Side-chain swaps in a nanobody against a putative Se/S carrier protein

The target is a putative Se/S carrier protein-like domain-containing protein from Bacillota.

Target sequence, possibly a single domain: MELYIITFKHGSYAVAAYNKLQGYGVRNIRASQTPFSIKGECDMCIKAYGQDTLDIVLDECKGRYPVSNVYQEVNENSRTYYRLLS

Starting nanobody, numbered sequentially rather than by an antibody scheme: QVQLQESGGGLVQAGGSLRLSCAASGTISGIKTSGWYRQAPGKERELVAGILRSGFTLYADSVKGRFTISRDNAKNTVYLQMNSLKPEDTAVYYCAVSSRASLFRSSDVDYWGQGTQVTVSS

Co-folded model of the target and the binder:
């Protein structure tokens, strides 16, 4: 199951979006500290597990919670890094 | 234009079961999410269950474990199997479809069914 990182224009948007999605019953999400290896992003993000969950999060956020970027966590050769998707 | 036809509502005793059906016709190629809302007297319309084109499902906490949403793509029909019904499940149930990835808000719904009454007696 793929892990996606959604970053926001401000960390408060991450918290607000997370709380709204949790209230709707979306379970494959976490509010989390943005990985330090992702430079130039606010300190709070949403982690979404799976493509369907990512689509749901982005749909809710569109026009409501300004998203900055979307990353995919990649685990290769015992390394973890984050690939920018948008 | 999309038309939605619900069926399967009625009167049932607490603990009983009902199966709702929603058959869709018309220009359905843009629909990403199908589902069910309900509205009890004096309450706001609330999402009960949703199913994405991929088969991913979402449920309101109040019905989780008791209700199951499913889809028959050959018939363009979405089903809501309602088991272990309680008096608080009494409501008008509305079929809903959207071009969005979810149905969290009634304002996100593109087309509504006419509604079917479900009444659960004690």
């Amino acid at each position: 199951m793929e892990l996606y990182i959604i970053t926001f224009k401000h960390g408060s948007y991450a918290v607000a979006a997370y709380n709204k999605l949790q209230g709707y019953g979306v379970r494959n999400i976490r509010a989390s500290q943005t990985p330090f290896s992702i430079k130039g992003e606010c300190d709070m993000c949403i982690k979404a597990y799976g493509q369907d969950t990512l689509d749901i999060v982005l749909d809710e956020c569109k026009g409501r919670y300004p998203v900055s970027n979307v990353y995919q966590e990649v685990n290769e050769n015992s390394r973890t890094y984050y690939r920018l998707l948008s | 234009q999309v038309q939605l036809q619900e069926s399967g509502g009625g009167l049932v005793q607490a603990g009983g079961s009902l199966r709702l059906s929603c058959a869709a016709s018309g220009t359905i190629s843009g629909i990403k999410t199908s589902g069910w809302y309900r509205q009890a007297p004096g309450k706001e319309r609330e999402l009960v269950a949703g199913i994405l084109r991929s088969g991913f499902t979402l449920y309101a906490d109040s019905v989780k474990g008791r209700f199951t949403i499913s889809r028959d793509n050959a018939k363009n029909t979405v089903y809501l199997q309602m088991n272990s019904l309680k008096p608080e499940d009494t409501a008008v149930y509305y079929c809903a479809v959207s071009s969005r990835a979810s149905l969290f808000r009634s304002s996100d719904v593109d087309y509504w069914g006419q509604g079917t009454q479900v009444t659960v007696s004690s």

All structures and outcomes here are computed predictions, and no affinity has been measured.

1. What F56T does, basically, is leave predicted binding as it was. In the binder's CDR2, F56 rests against D52 and I56 on a target helix. Threonine gives up that packing but forms a hydrogen bond with D52, apparently an even trade. The parent, meaning the best design so far, remains the starting sequence.

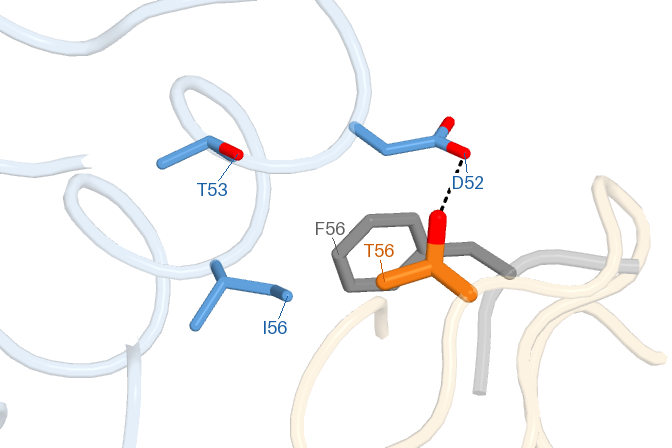
F56T near target D52, T53 and I56, with the old side chain gray, the new one orange and target residues blue. Dashes in these pictures mark polar contacts in a single prediction; the description keeps to bonds found in a majority of the models.

2. For L58Y with A101Y, our model suggests enhanced recognition of the target. In CDR2, L58 only grazes target I56, while Y58 also brushes Y24 and G25. In CDR3, Y101 lies against target D55 and D59, as the alanine did. The larger rings may cover more surface, though neither can be credited separately. Both swaps pass into the new parent.

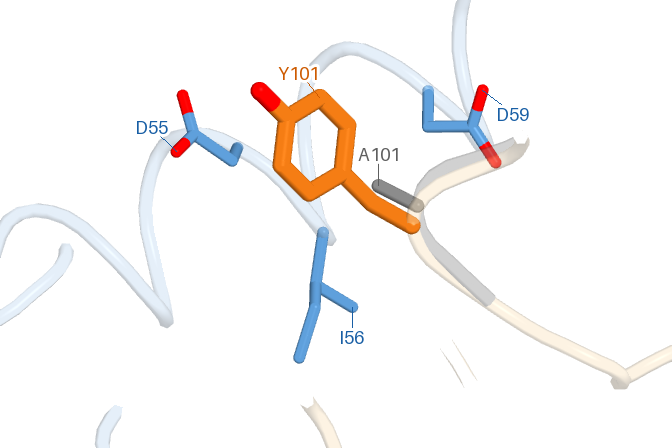
A101Y beside target D55, I56 and D59.

3. Predicted binding for F56T with R100L is likely worse than the parent's. T56 hydrogen-bonds to target D52 and packs against it, but loses I56. In CDR3, R100 forms a salt bridge with target D59 and a hydrogen bond to its backbone. Leucine keeps only the packing there, although it also removes a positive charge near target R64. The lost polar contacts may be the cost in this setting, and the parent stays.

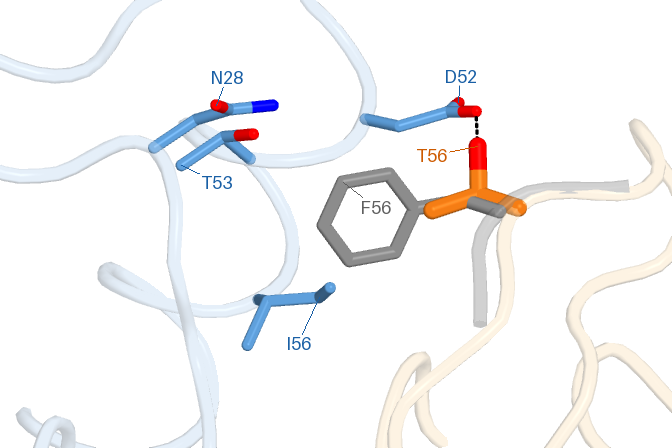
F56T among target N28, D52, T53 and I56.

4. S102K with F104Y is expected to weaken binding sharply. In the parent's CDR3, S102 hydrogen-bonds to target D59, and F104 nestles among target L21, Y24, V26, I56 and E60. The model cannot place the new design reliably, so its contacts are unknown. A long lysine may not fit, or the tyrosine hydroxyl may be unwelcome in a largely hydrophobic patch. Neither swap is kept.

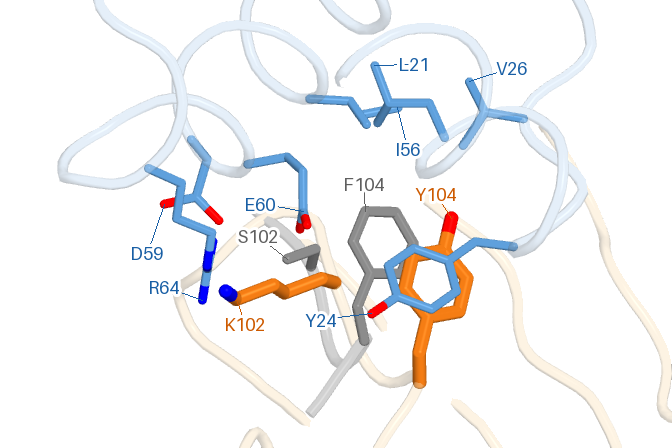
F104Y and S102K with target L21, Y24, V26, I56, D59, E60 and R64.

5. Once S54N and Y101R are introduced, the binder is predicted to hold the target much more loosely. The parent's S54, in CDR2, hydrogen-bonds to target D52, and Y101 covers D55 and D59. Arginine might seem a natural partner for those two aspartates, yet no dependable binding arrangement emerges. Either swap could be responsible, and both are dropped.

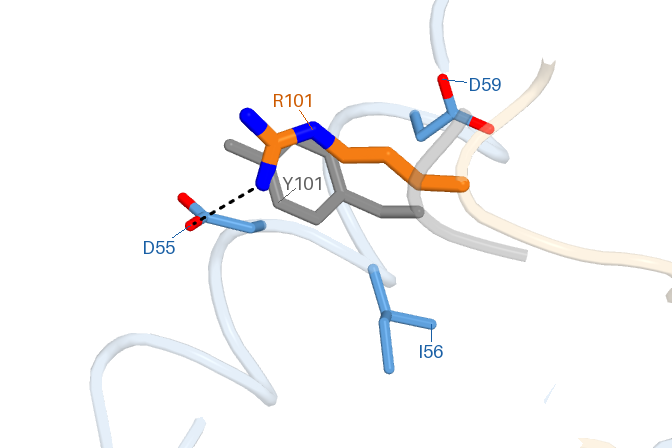
Y101R beside target D55, I56 and D59.

6. Here L52M lowers predicted binding. The binder's L52, in CDR2, packs against both D52 and I56 of the target, whereas methionine reaches only I56. Both side chains are hydrophobic, so the difference is probably one of shape, with branched leucine filling this spot better than a slender, flexible chain. The parent keeps L52.

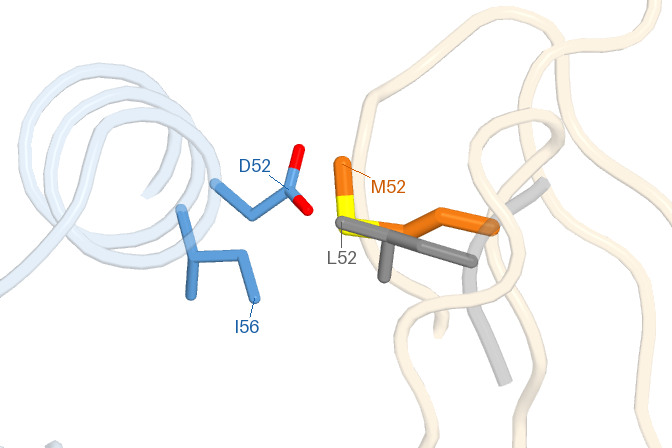
L52M beside target D52 and I56.

7. What L52I and F104L do together, basically, is reduce predicted binding by a wide margin, leaving the binder's placement uncertain. Isoleucine moves the branch of the side chain that meets target D52 and I56. Leucine at binder position 104 offers less surface than phenylalanine to the patch around target L21, Y24 and V26. Staying hydrophobic is apparently not enough for at least one of these positions, and the design is set aside.

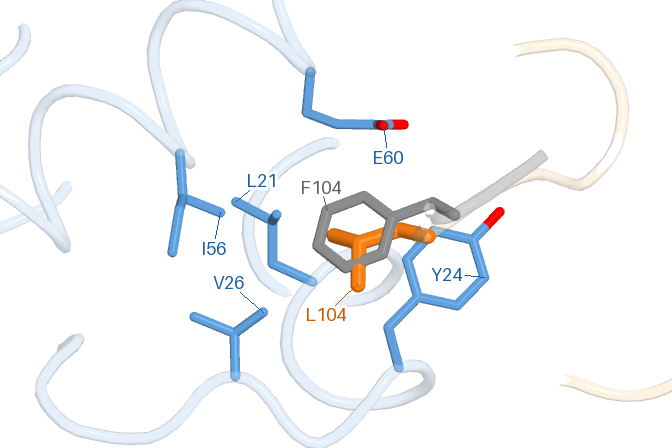
F104L among target L21, Y24, V26, I56 and E60.

8. For S54I with F56Y, our model suggests greatly hindered recognition, and it finds no convincing way to seat the binder. Isoleucine cannot make the hydrogen bond that S54 offers target D52, and it would put a greasy group beside that charge. Tyrosine lengthens the ring resting on target D52 and I56. The lost bond is a plausible cause, but the effects cannot be separated. The parent is unchanged.

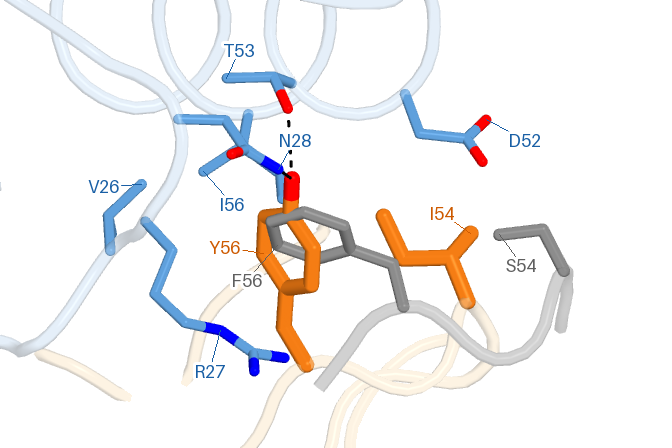
F56Y and S54I near target V26, R27, N28, D52, T53 and I56.

9. Predicted binding for S54R with S102N likely falls below the parent's. R54 replaces the serine's hydrogen bond to target D52 with packing and a salt bridge, and N102 still hydrogen-bonds to target D59. These contacts look favorable and do not explain the decline. Larger polar side chains may simply cost more to immobilize and strip of water. The parent retains both serines.

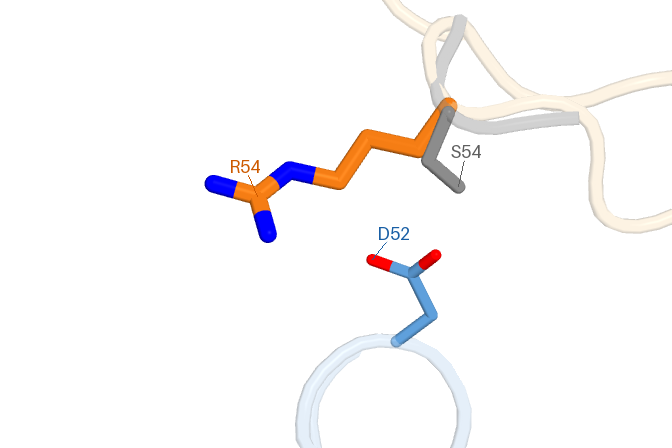
S54R beside target D52.

10. F56H with S102R is expected to weaken binding. Histidine puts a more polar ring where F56 meets target D52 and I56, and arginine replaces the small serine bonded to target D59. The modelled complex is too uncertain to read contacts from. As with lysine earlier, a long cation at binder position 102 may be hard to accommodate, though neither is tested alone. Both swaps are discarded.

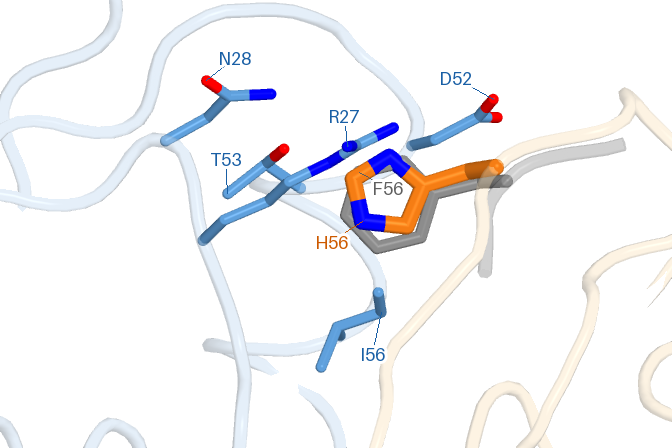
F56H near target R27, N28, D52, T53 and I56.

11. Once Y101K and F104W are in place, the binder's predicted grip is far looser, and its position cannot be pinned down. Lysine removes the ring lying on target D55 and D59, while tryptophan may be too bulky for the site between target Y24 and I56. Tyrosine, leucine and tryptophan at binder position 104 all accompany large losses, but always alongside a second swap. The parent stands.

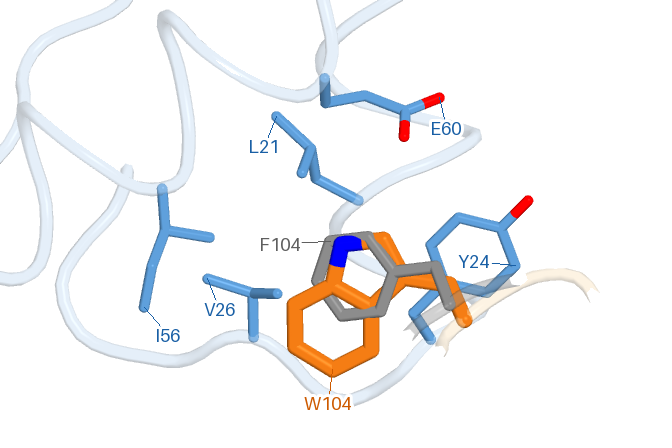
F104W among target L21, Y24, V26, I56 and E60.

12. Here R100S with Y101A lowers predicted binding. S100 hydrogen-bonds to target D59 but lacks the arginine's salt bridge and packing. A101 sits against target D55, I56 and D59, and its backbone hydrogen-bonds to D59. The binder still meets the helix, but two smaller side chains probably cover less of it. Neither swap goes forward.

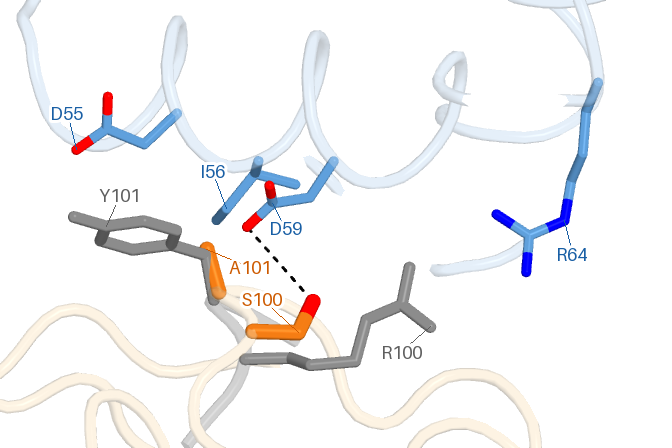
Y101A and R100S with target D55, I56, D59 and R64.

13. What Y101K does alone, basically, is reduce predicted binding, with no trustworthy placement of the binder. This isolates one swap from design 11. Although target D55 and D59 are acidic, lysine serves worse beside them than tyrosine. Taken with the arginine and alanine designs, this suggests that a broad, flat side chain suits the spot better than a complementary charge. The parent keeps Y101.

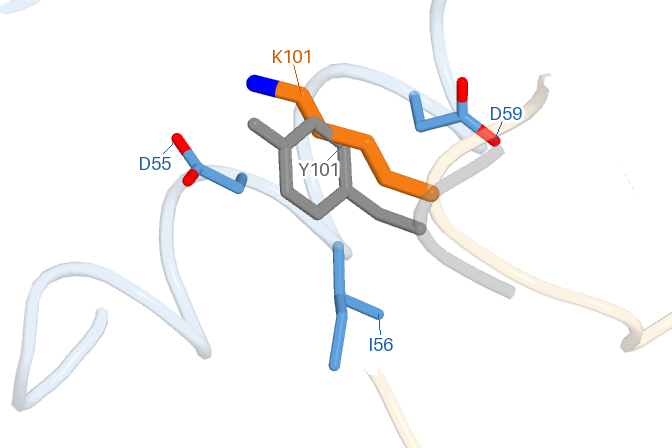
Y101K beside target D55, I56 and D59.

14. For F56T with S102T, our model suggests enhanced recognition. T56 trades the ring's contact with target I56 for a hydrogen bond to D52, against which it still packs. T102 bonds to target D59 through its backbone and packs against D59 and E60, while binder R105 loses its packing on target R64. Threonine's extra methyl group may fill space that serine leaves open. F56T is neutral in design 1, which points toward S102T, but the parent has changed since then. Both swaps join the new parent.

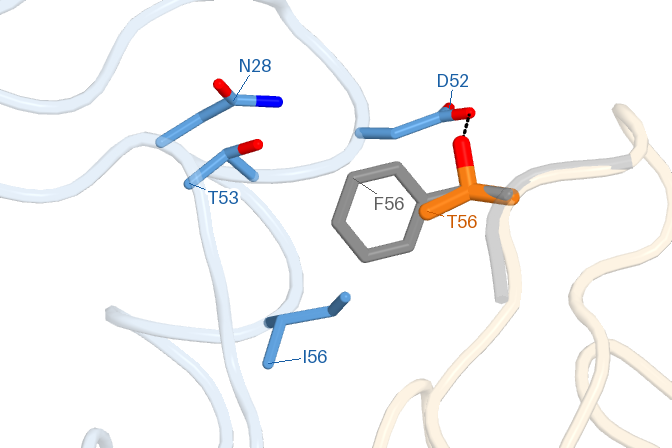
F56T with target N28, D52, T53 and I56.

15. Predicted binding for S54H with R100L is likely far worse than the parent's. H54 only skims target D52, losing the serine's hydrogen bond, and L100 packs on target D59 without the arginine's polar contacts. Elsewhere, binder T56 loses its packing on target D52, Y58 its packing on I56, and T102 its backbone bond to D59. Losses across both loops suggest that the whole binder sits less snugly. The design is not kept.

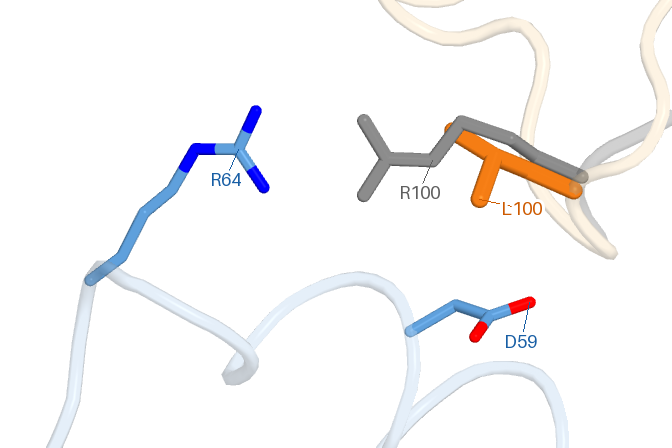
R100L near target D59 and R64.

16. S106G is expected to improve binding. Neither serine nor glycine at this CDR3 position touches the target consistently. Binder R100 even loses its salt bridge and packing with target D59, and T102 loses its backbone bond to the same residue, so the contacts do not account for the gain. Glycine permits backbone angles that other residues resist, which may let the loop settle more comfortably. This design becomes the parent.

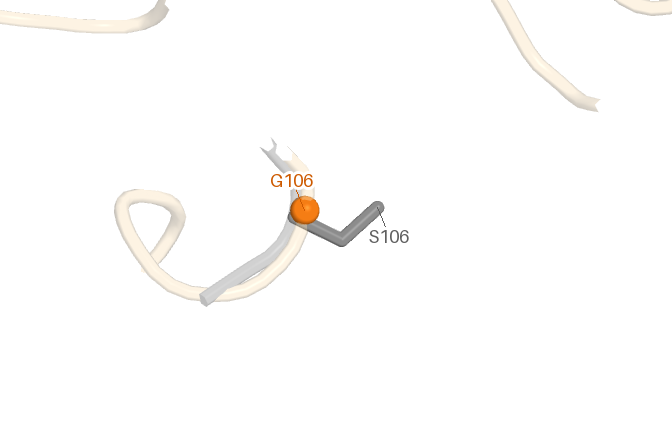
S106G, with no target residue close enough to be drawn.

17. Once R100L is made on its own, the binder is predicted to bind much more loosely. In this parent R100 only grazes target D59, and L100 makes no lasting contact at all. Binder T102 also loses its packing on target D59 and E60. So little direct contact is at stake at position 100 that the damage probably comes from a shift in the loop or the whole binder. The parent stays.

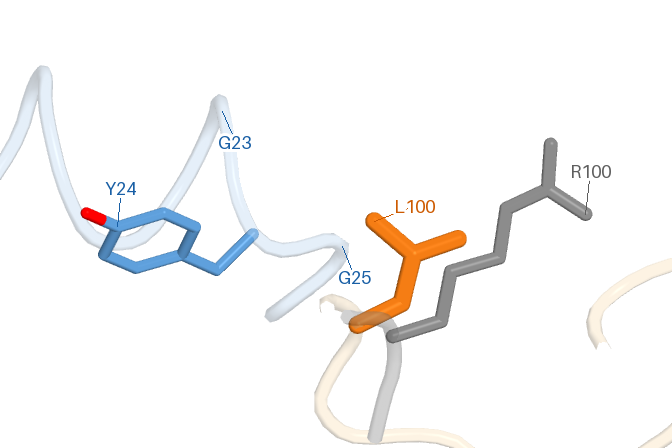
R100L with the parent overlaid on the new pose, showing target G23, Y24 and G25.

18. Here R100L with L103I raises predicted binding. L100 now packs against target D59, which the arginine only grazed. Binder T102 gains packing on target I56, and binder D108 gains a salt bridge with target R64. Position 103 of CDR3 has no persistent target contact as either leucine or isoleucine, yet L103I is the only difference from design 17. Branching closer to the backbone may steer the loop into a shape that suits L100, although L103I is not tested with R100. Both swaps are carried forward.

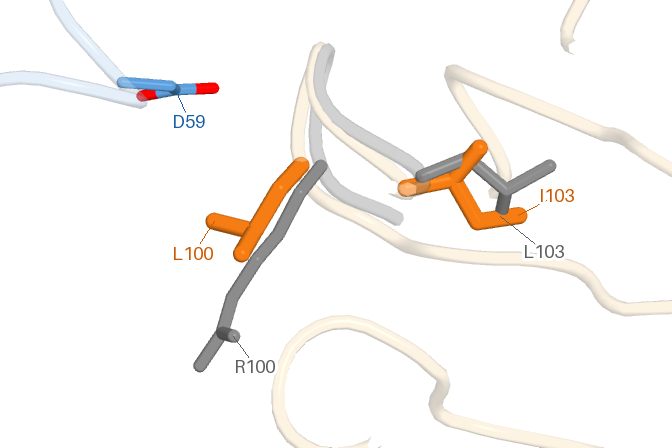
R100L and L103I, with target D59.

Design 18 is the best overall, with a confidently modelled interface and far better predicted binding than the start. It carries F56T, L58Y, R100L, A101Y, S102T, L103I and S106G.

Final sequence: QVQLQESGGGLVQAGGSLRLSCAASGTISGIKTSGWYRQAPGKERELVAGILRSGTTYYADSVKGRFTISRDNAKNTVYLQMNSLKPEDTAVYYCAVSSLYTIFRGSDVDYWGQGTQVTVSS

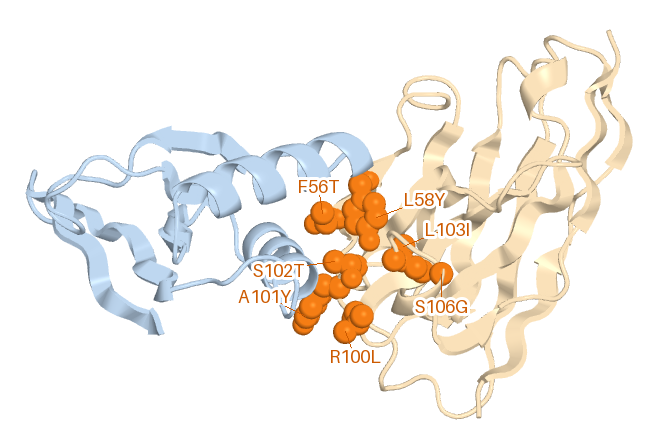
The final complex, with the target pale blue, the binder pale orange and side chains that differ from the start as orange spheres.

The predictions favor a binder that covers the target's acidic helix, from D52 to E60, and the hydrophobic patch beside it. In CDR2, that means leucine at 52 against target D52 and I56, small hydroxyl side chains at 54 and 56 to hydrogen-bond with D52, and tyrosine at 58 against G25 and I56. In CDR3, it means tyrosine at 101 across target D55, I56 and D59, compact threonine at 102, and phenylalanine at 104 among L21, Y24, V26, I56 and E60. Binder R105 bonds to target Y24 and E60, and D108 pairs with R64, though neither is varied here.

Residues away from the target matter too: the predictions favor glycine at binder position 106, and leucine at 100 only when isoleucine is present at 103. They disfavor methionine at 52 and lysine at 101. On the weaker evidence of paired swaps, they also argue against replacing S54 or F104, and against adding long positive side chains at 54, 101 or 102 simply because the helix is acidic.